Mutating a nanobody against a Nostoc lectin

The target was a bulb-type lectin domain-containing protein from Nostoc.

Target sequence: MLYTGEYLFAATNQYLISPNGVYKAIQQSDGNFVLYADSTPLWASNVLDTSVYYTLMQTDCNLVSYNYSETPVWASNTAGLGSNCRLEVQNNGNLVIYTDSNVPVWATNTNR

Starting nanobody, numbered sequentially along the chain: QVQLVESGGGLVQAGDSLRLSCAASGRTFSFPPMGWFRQAPGKERERVASIPSADGSTDYADSVKGRFTISRDNAKRTLYLQMNTLKPEDTAVYYCAARGPSGKLYWGQGTQVTVSS

Computed backbone of the complex, before any changes:
């Protein structure tokens, strides 16, 4: 899970993984944020900007990718929808943002 | 909230070195991503160097690779930029920046670096 105030850095291809190990959400160094089932992409942010630096789970519940110039290049657009939000990769292949009250506010809808 | 203060700028000759410091004070977040930017007269602000919170990959603009080194001392809450082999083209106001967990980008007031030929 990616909790509020935590970062996924692109340069090292940082990722989240489901508990069963099958699904990975990877902040790739090419800038794309991609959900995989093993090696098969299920969903992507489709950011084609190699200057992406990190993706941040913000205190306003928005998930935002910033480039090295600190300009936002992608967002979940969930600002203000909750507090202490988390991004979660699930064993069913869904990628979901939850509030601290376990309300889903964003999902890839890639569950199987 | 968070205050960033740059120091270490000055007037030097081409080929000299300078070390810039950026001290963080106030309510600081644990180890946000930080970076150095610069703005030369009549130009837009440009990225110079970046350092992530903990995981180690630094990144540099092509114009400074091999000459500049970014580092941080987390105990002192200080970001550094070691600038070697300075050129007149490096003349600018240098700023440090940090992105907090709210998504707010904090900037310092800047320190002037002037490199004479």
């Amino acid at each position: 899970m990616l909790y509020t105030g935590e970062y996924l850095f692109a340069a090292t291809n940082q990722y989240l993984i489901s508990p069963n190990g099958v699904y990975k959400a990877i902040q790739q160094s090419d800038g794309n944020f991609v959900l995989y089932a093993d090696s098969t992409p299920l969903w992507a942010s489709n950011v084609l900007d190699t200057s992406v630096y990190y993706t941040l789970m913000q205190t306003d519940c928005n998930l935002v990718s910033y480039n090295y110039s600190e300009t936002p290049v992608w967002a979940s657009n969930t600002a203000g929808l909750g507090s202490n939000c988390r991004l979660e990769v699930q064993n069913n292949g869904n990628l979901v943002i939850y509030t601290d009250s376990n309300v889903p506010v964003w999902a890839t809808n890639t569950n199987r | 909230q968070v205050q960033l203060v740059e120091s270490g700028g000055g007037l030097v000759q081409a080929g000299d070195s300078l070390r810039l410091s950026c001290a963080a004070s106030g309510r600081t977040f644990s180890f946000p991503p930080m970076g150095w930017f610069r703005q030369a007269p009549g130009k837009e602000r440009e990225r110079v160097a970046s350092i992530p919170s903990a995981d180690g990959s630094t990144d540099y603009a092509d114009s400074v690779k091999g000459r500049f080194t970014i580092s941080r001392d987390n105990a002192k809450r200080t970001l550094y930029l070691q600038m070697n082999t300075l050129k007149p083209e490096d003349t600018a106001v240098y700023y440090c920046a940090a992105r907090g967990p709210s998504g707010k980008l904090y900037w310092g007031q800047g320190t002037q670096v002037t490199v004479s030929s």

All structures and binding outcomes here were computed, not measured.

Round 1 combined P32V, S50R and P101I. The binder's P32 grazed target Y7, S50 rested against target Y53 and Y68, and P101 shared a backbone hydrogen bond with target T59. Predicted binding was greatly reduced. No reliable pose emerged to show which mutation was responsible, and the starting design remained the template.

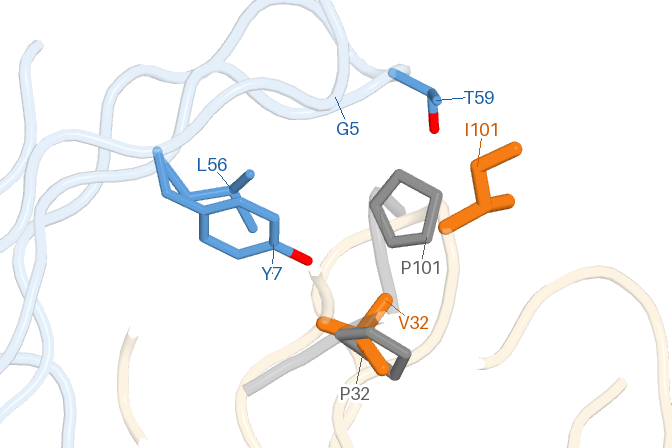
P101I and P32V overlaid on the template pose near target Y7 and T59, with old side chains gray, new ones orange and target residues blue. Only one of the repeated predictions is pictured each time, with dashes for its possible hydrogen bonds; the description keeps to bonds found in a majority of the models.

Round 2 tried P32V with P33R and P52F. Beside P32, the binder's P33 lay against an aromatic patch of target Y7, F9, Y53 and Y54, of which P52 touched only F9. Predicted affinity increased, and this became the template. F52 now spanned the patch, V32 met target Y7 and L56, and R33 formed a salt bridge with target E70. The phenyl ring probably suited its aromatic neighbors, though its contribution was not isolated.

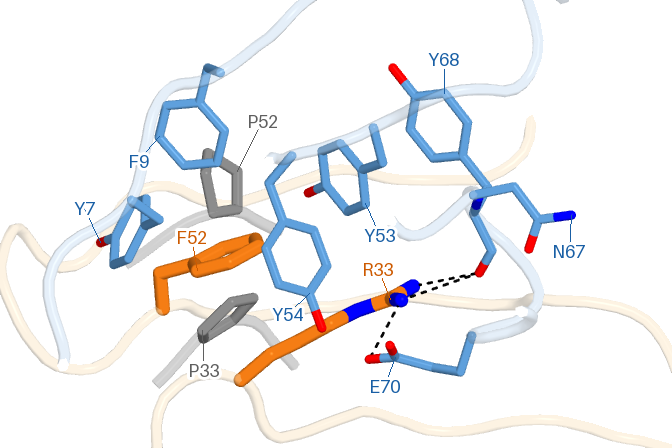
P33R and P52F with target Y7, F9, Y53, Y54 and E70.

Round 3 introduced R33T, S102Y and G103H. R33 had paired with target E70, the S102 backbone bonded to target Q58, and G103 brushed target Q58 and Y66. The calculation strongly disfavored the variant. Without a dependable pose, the cause stayed unclear.

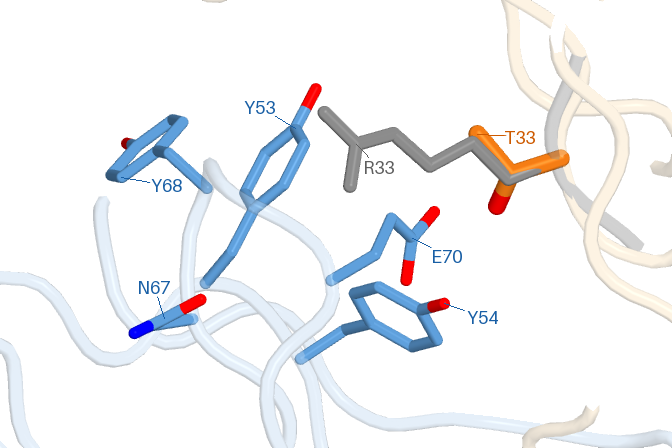
R33T overlaid on the template pose near target Y68 and E70.

Round 4 paired F52R, on the aromatic patch, with G103R, at the fringe of target Q58 and Y66. This design ranked far worse and could not be placed reliably. A flexible, charged side chain may have been a poor substitute for the ring.

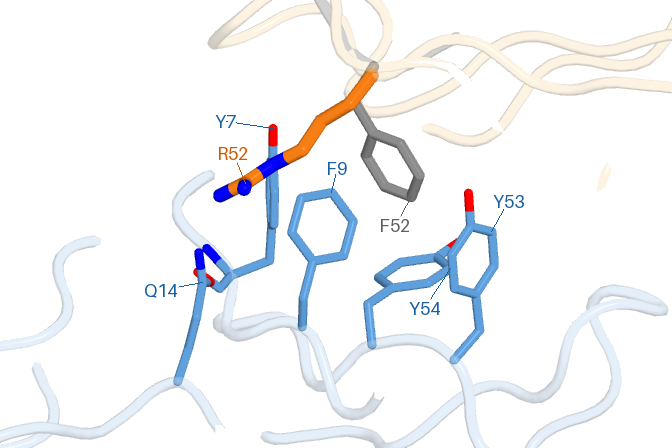
F52R overlaid on the template pose near target Y7, F9, Y53 and Y54.

Round 5 made R33V, S57T and G100D. R33 held its salt bridge to target E70, S57 touched target F9, and G100 skimmed target L56. The variant was predicted to bind better and became the template. V33 made only light contact, T57 stayed on F9, and D100 had no steady partner. Elsewhere, binder S50, R99 and S102 gained hydrogen bonds to target Y53, Y54 and T59, respectively, perhaps offsetting the lost salt bridge.

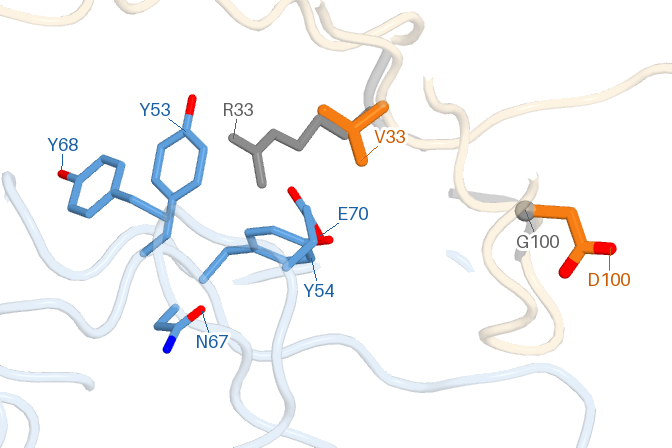
R33V and G100D with target Y53, Y54, Y68 and E70.

Round 6 tested S50G, F52Y and S102D. S50 had bonded to target Y53, F52 covered the aromatic patch, and the S102 backbone bonded to target Q58 and T59. Predicted affinity decreased sharply. Y52 kept the patch and added a bond to the Y53 backbone, but G50 lost its hydrogen bond and D102 bonded only to T59. Those losses, or the new charge near target D60, may have outweighed the gain.

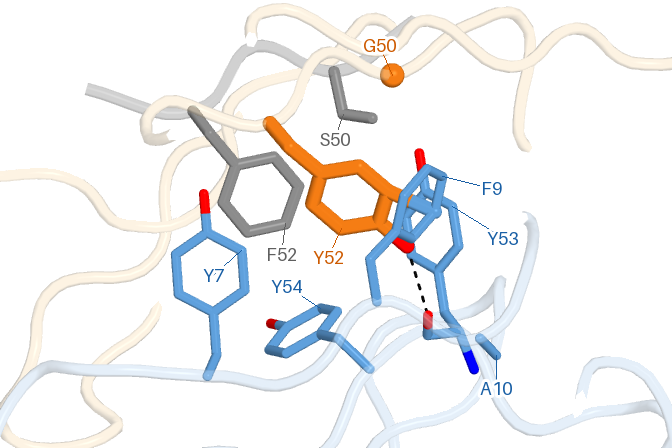
F52Y and S50G with target Y7, F9, Y53 and Y54.

Round 7 brought R99Y and S102N. R99 had hydrogen-bonded to target Y54, Y66 and the E70 backbone while forming a salt bridge with E70; S102 engaged target Q58 and T59. The pair ranked far worse, with no trustworthy pose. Tyrosine lacks arginine's positive charge and probably could not sustain that network.

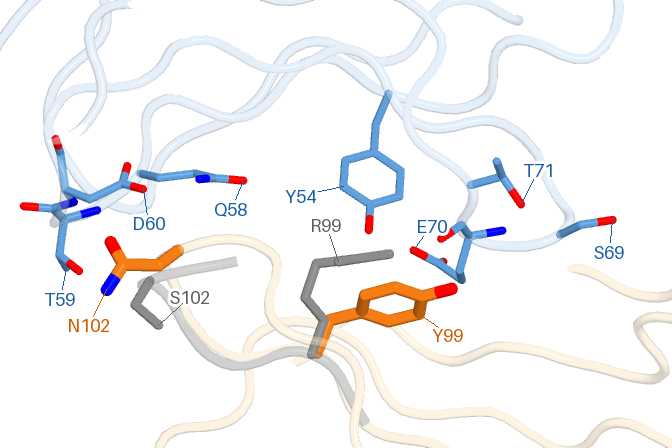
R99Y and S102N overlaid on the template pose near target Y54, Q58, T59 and E70.

Round 8 combined V33F, F52Q and G103R. V33 lightly touched target Y54 and E70, F52 sat on the aromatic patch, and G103 grazed target Q58 and Y66. Predicted binding was much reduced, and the pose was uncertain. Losing the ring at 52 or crowding the other sites could explain it.

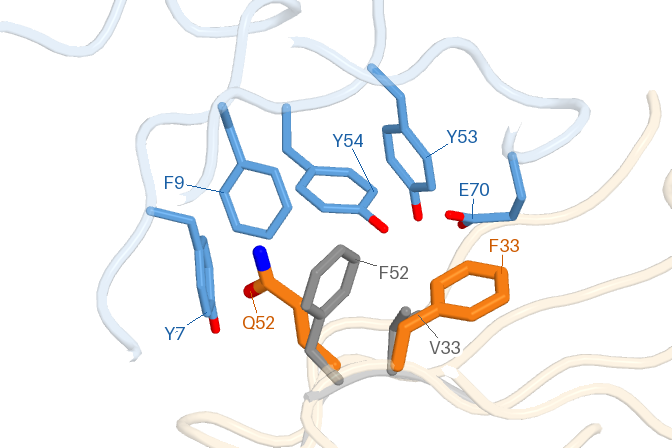
F52Q and V33F overlaid on the template pose near target F9, Y54 and E70.

Round 9 tried S50V and P101E, at residues hydrogen-bonded to target Y53 and the target T59 backbone, respectively. The variant was predicted to bind worse. E101 kept the backbone bond and reached target G5, while V50 touched Y53 without bonding to it. The missing hydroxyl was a plausible cause, although the added charge could also have mattered.

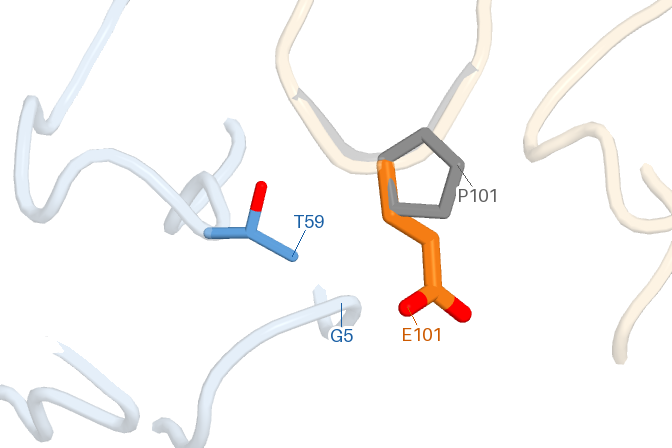
P101E with target G5 and T59.

Round 10 introduced S50Q, F52R and D59T. The binder's S50 and D59 both contacted target Y53, part of the patch under F52. The set was heavily disfavored by the calculation and gave no reliable pose. As in round 4, the loss of aromatic packing was a suspect.

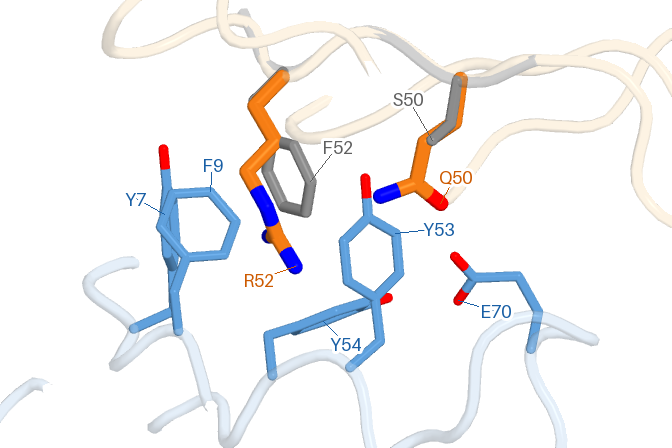
F52R and S50Q overlaid on the template pose near target Y7, F9, Y53 and Y54.

Round 11 made S50Q, R99V and S102T. On the target, S50 had bonded to Y53, R99 to Y54, Y66 and E70, and S102 to Q58 and T59. Predicted affinity decreased steeply. The pose was unresolved, but a short, nonpolar valine seemed unlikely to replace arginine's polar contacts.

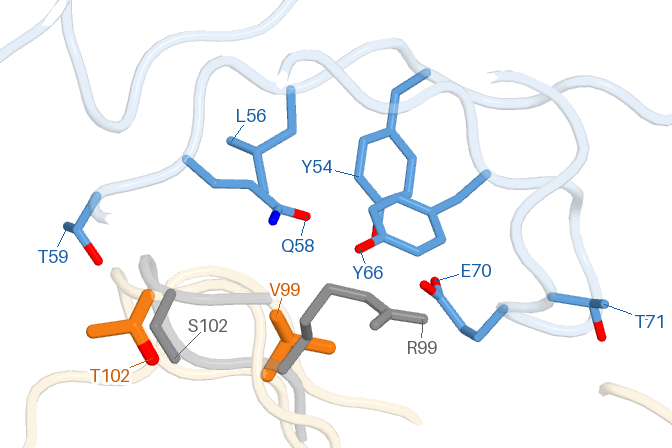
R99V and S102T overlaid on the template pose near target Q58, T59, Y66 and E70.

Round 12 tested F52L, T57D and S102D. F52 covered the aromatic patch, T57 leaned on target F9, and S102 bonded to target Q58 and T59. The design ranked much worse. L52 and D57 kept the same partners, but D102 lost the backbone bonds and hovered near target D60. Charge repulsion there would also fit round 6, though leucine may have packed less well too.

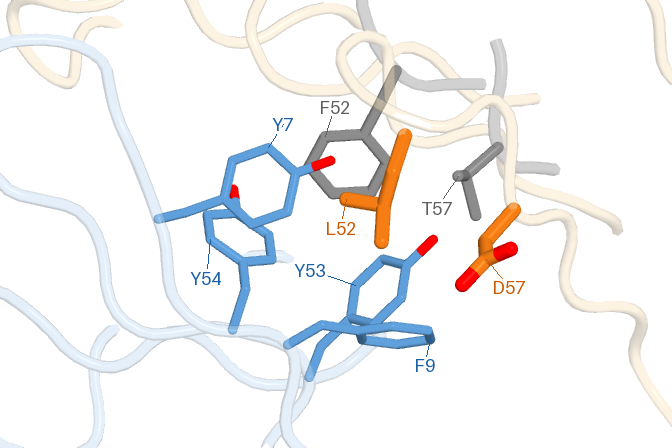
F52L and T57D with target Y7, F9, Y53 and Y54.

Round 13 paired S50T with P101Y. S50 had bonded to target Y53, and P101 to the target T59 backbone. Predicted binding improved, and both mutations entered the template. T50 kept the hydrogen bond while nestling against Y53, probably because threonine offers both a hydroxyl and a methyl group. Y101 added backbone bonding to T59 and lay against target G5, where the lack of a side chain may have left room for a ring. Either mutation could have driven the gain.

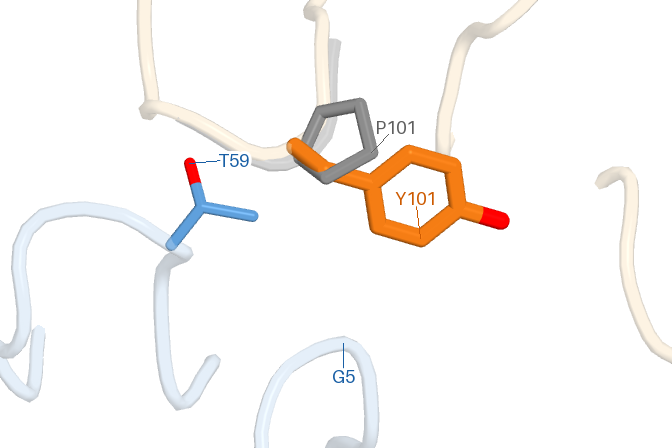
P101Y with target G5 and T59.

Round 14 tried R99E and Y101R. R99 contacted target Y54, Y66 and E70, while Y101 met target G5 and T59. The variant was predicted to bind far worse and had no dependable pose. Reversing the charge at 99 plausibly turned attraction to E70 into repulsion.

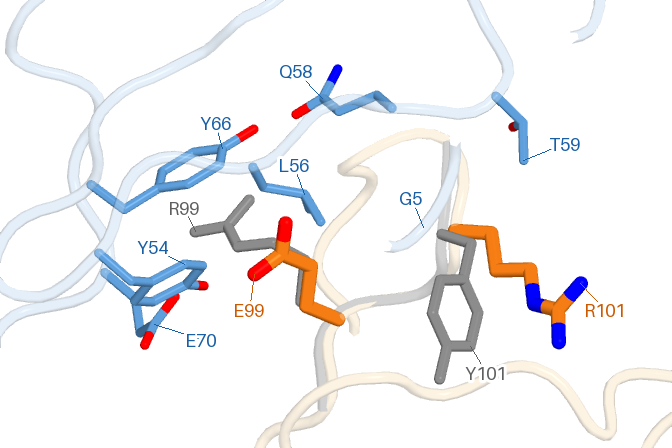
Y101R and R99E overlaid on the template pose near target G5, T59 and E70.

Round 15 combined V33Y, D55V and R99N. V33 skimmed target Y54 and E70, D55 hydrogen-bonded to target Y7, and R99 paired with E70. The calculation strongly disfavored this set and left its placement uncertain. Lost polar contacts or added bulk at 33 may have been responsible.

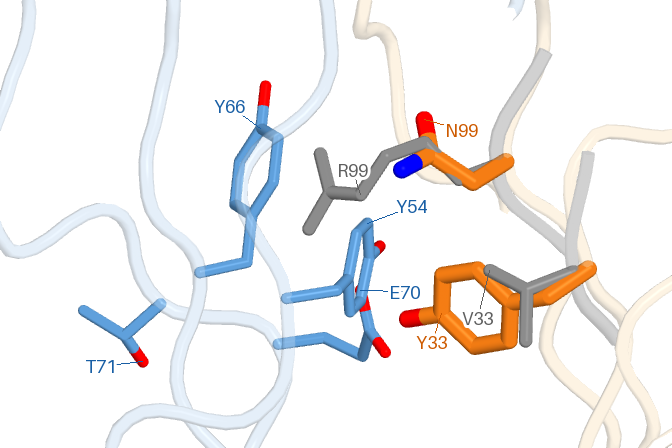
R99N and V33Y overlaid on the template pose near target Y54, Y66 and E70.

Round 16 introduced R99W, Y101L and G103N. On the target, R99 engaged Y54, Y66 and E70, Y101 met G5 and T59, and G103 brushed Q58 and Y66. Predicted binding was greatly reduced, again without a credible pose. Tryptophan's bulk probably could not stand in for arginine's charge, though the other mutations clouded that reading.

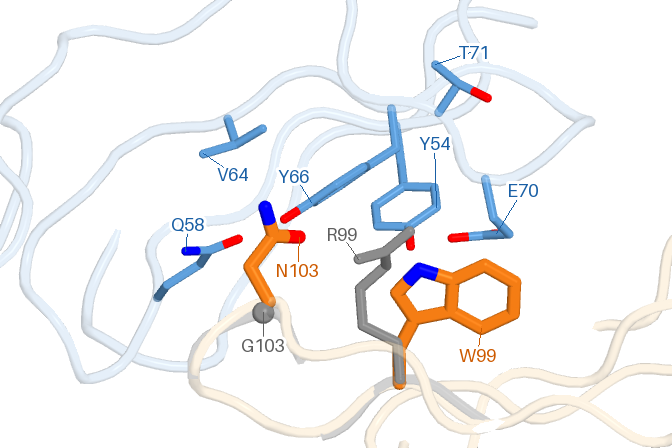
R99W and G103N overlaid on the template pose near target Y54, Q58, Y66 and E70.

The best design came from round 13 and carried P32V, P33V, S50T, P52F, S57T, G100D and P101Y. It ranked far better than the start, with a confidently predicted interface.

Final sequence: QVQLVESGGGLVQAGDSLRLSCAASGRTFSFVVMGWFRQAPGKERERVATIFSADGTTDYADSVKGRFTISRDNAKRTLYLQMNTLKPEDTAVYYCAARDYSGKLYWGQGTQVTVSS

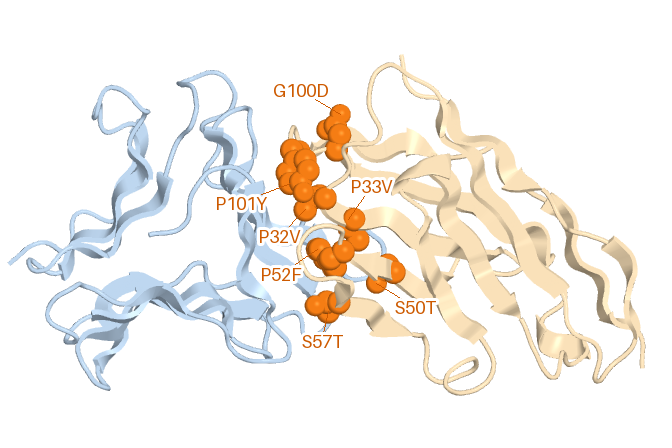
The final complex, with the target pale blue, the binder pale orange and side chains that differ from the start as orange spheres.

Overall, the predictions favored phenylalanine at binder position 52, covering target Y7, F9, Y53 and Y54, supported by valine at 32 and a small hydroxyl-bearing residue at 50 for Y53. They also favored arginine at 99 facing target E70, with tyrosine at 101 and serine at 102 presenting their backbones to the target's Q58 and T59 segment. Binder position 33 needed no salt bridge, as valine sufficed.

The calculation disfavored designs that replaced binder F52, R99 or S102, removed the hydroxyl at 50, put an aromatic ring at 33 or enlarged G103. Because mutations always came in groups, each of these preferences remained an inference.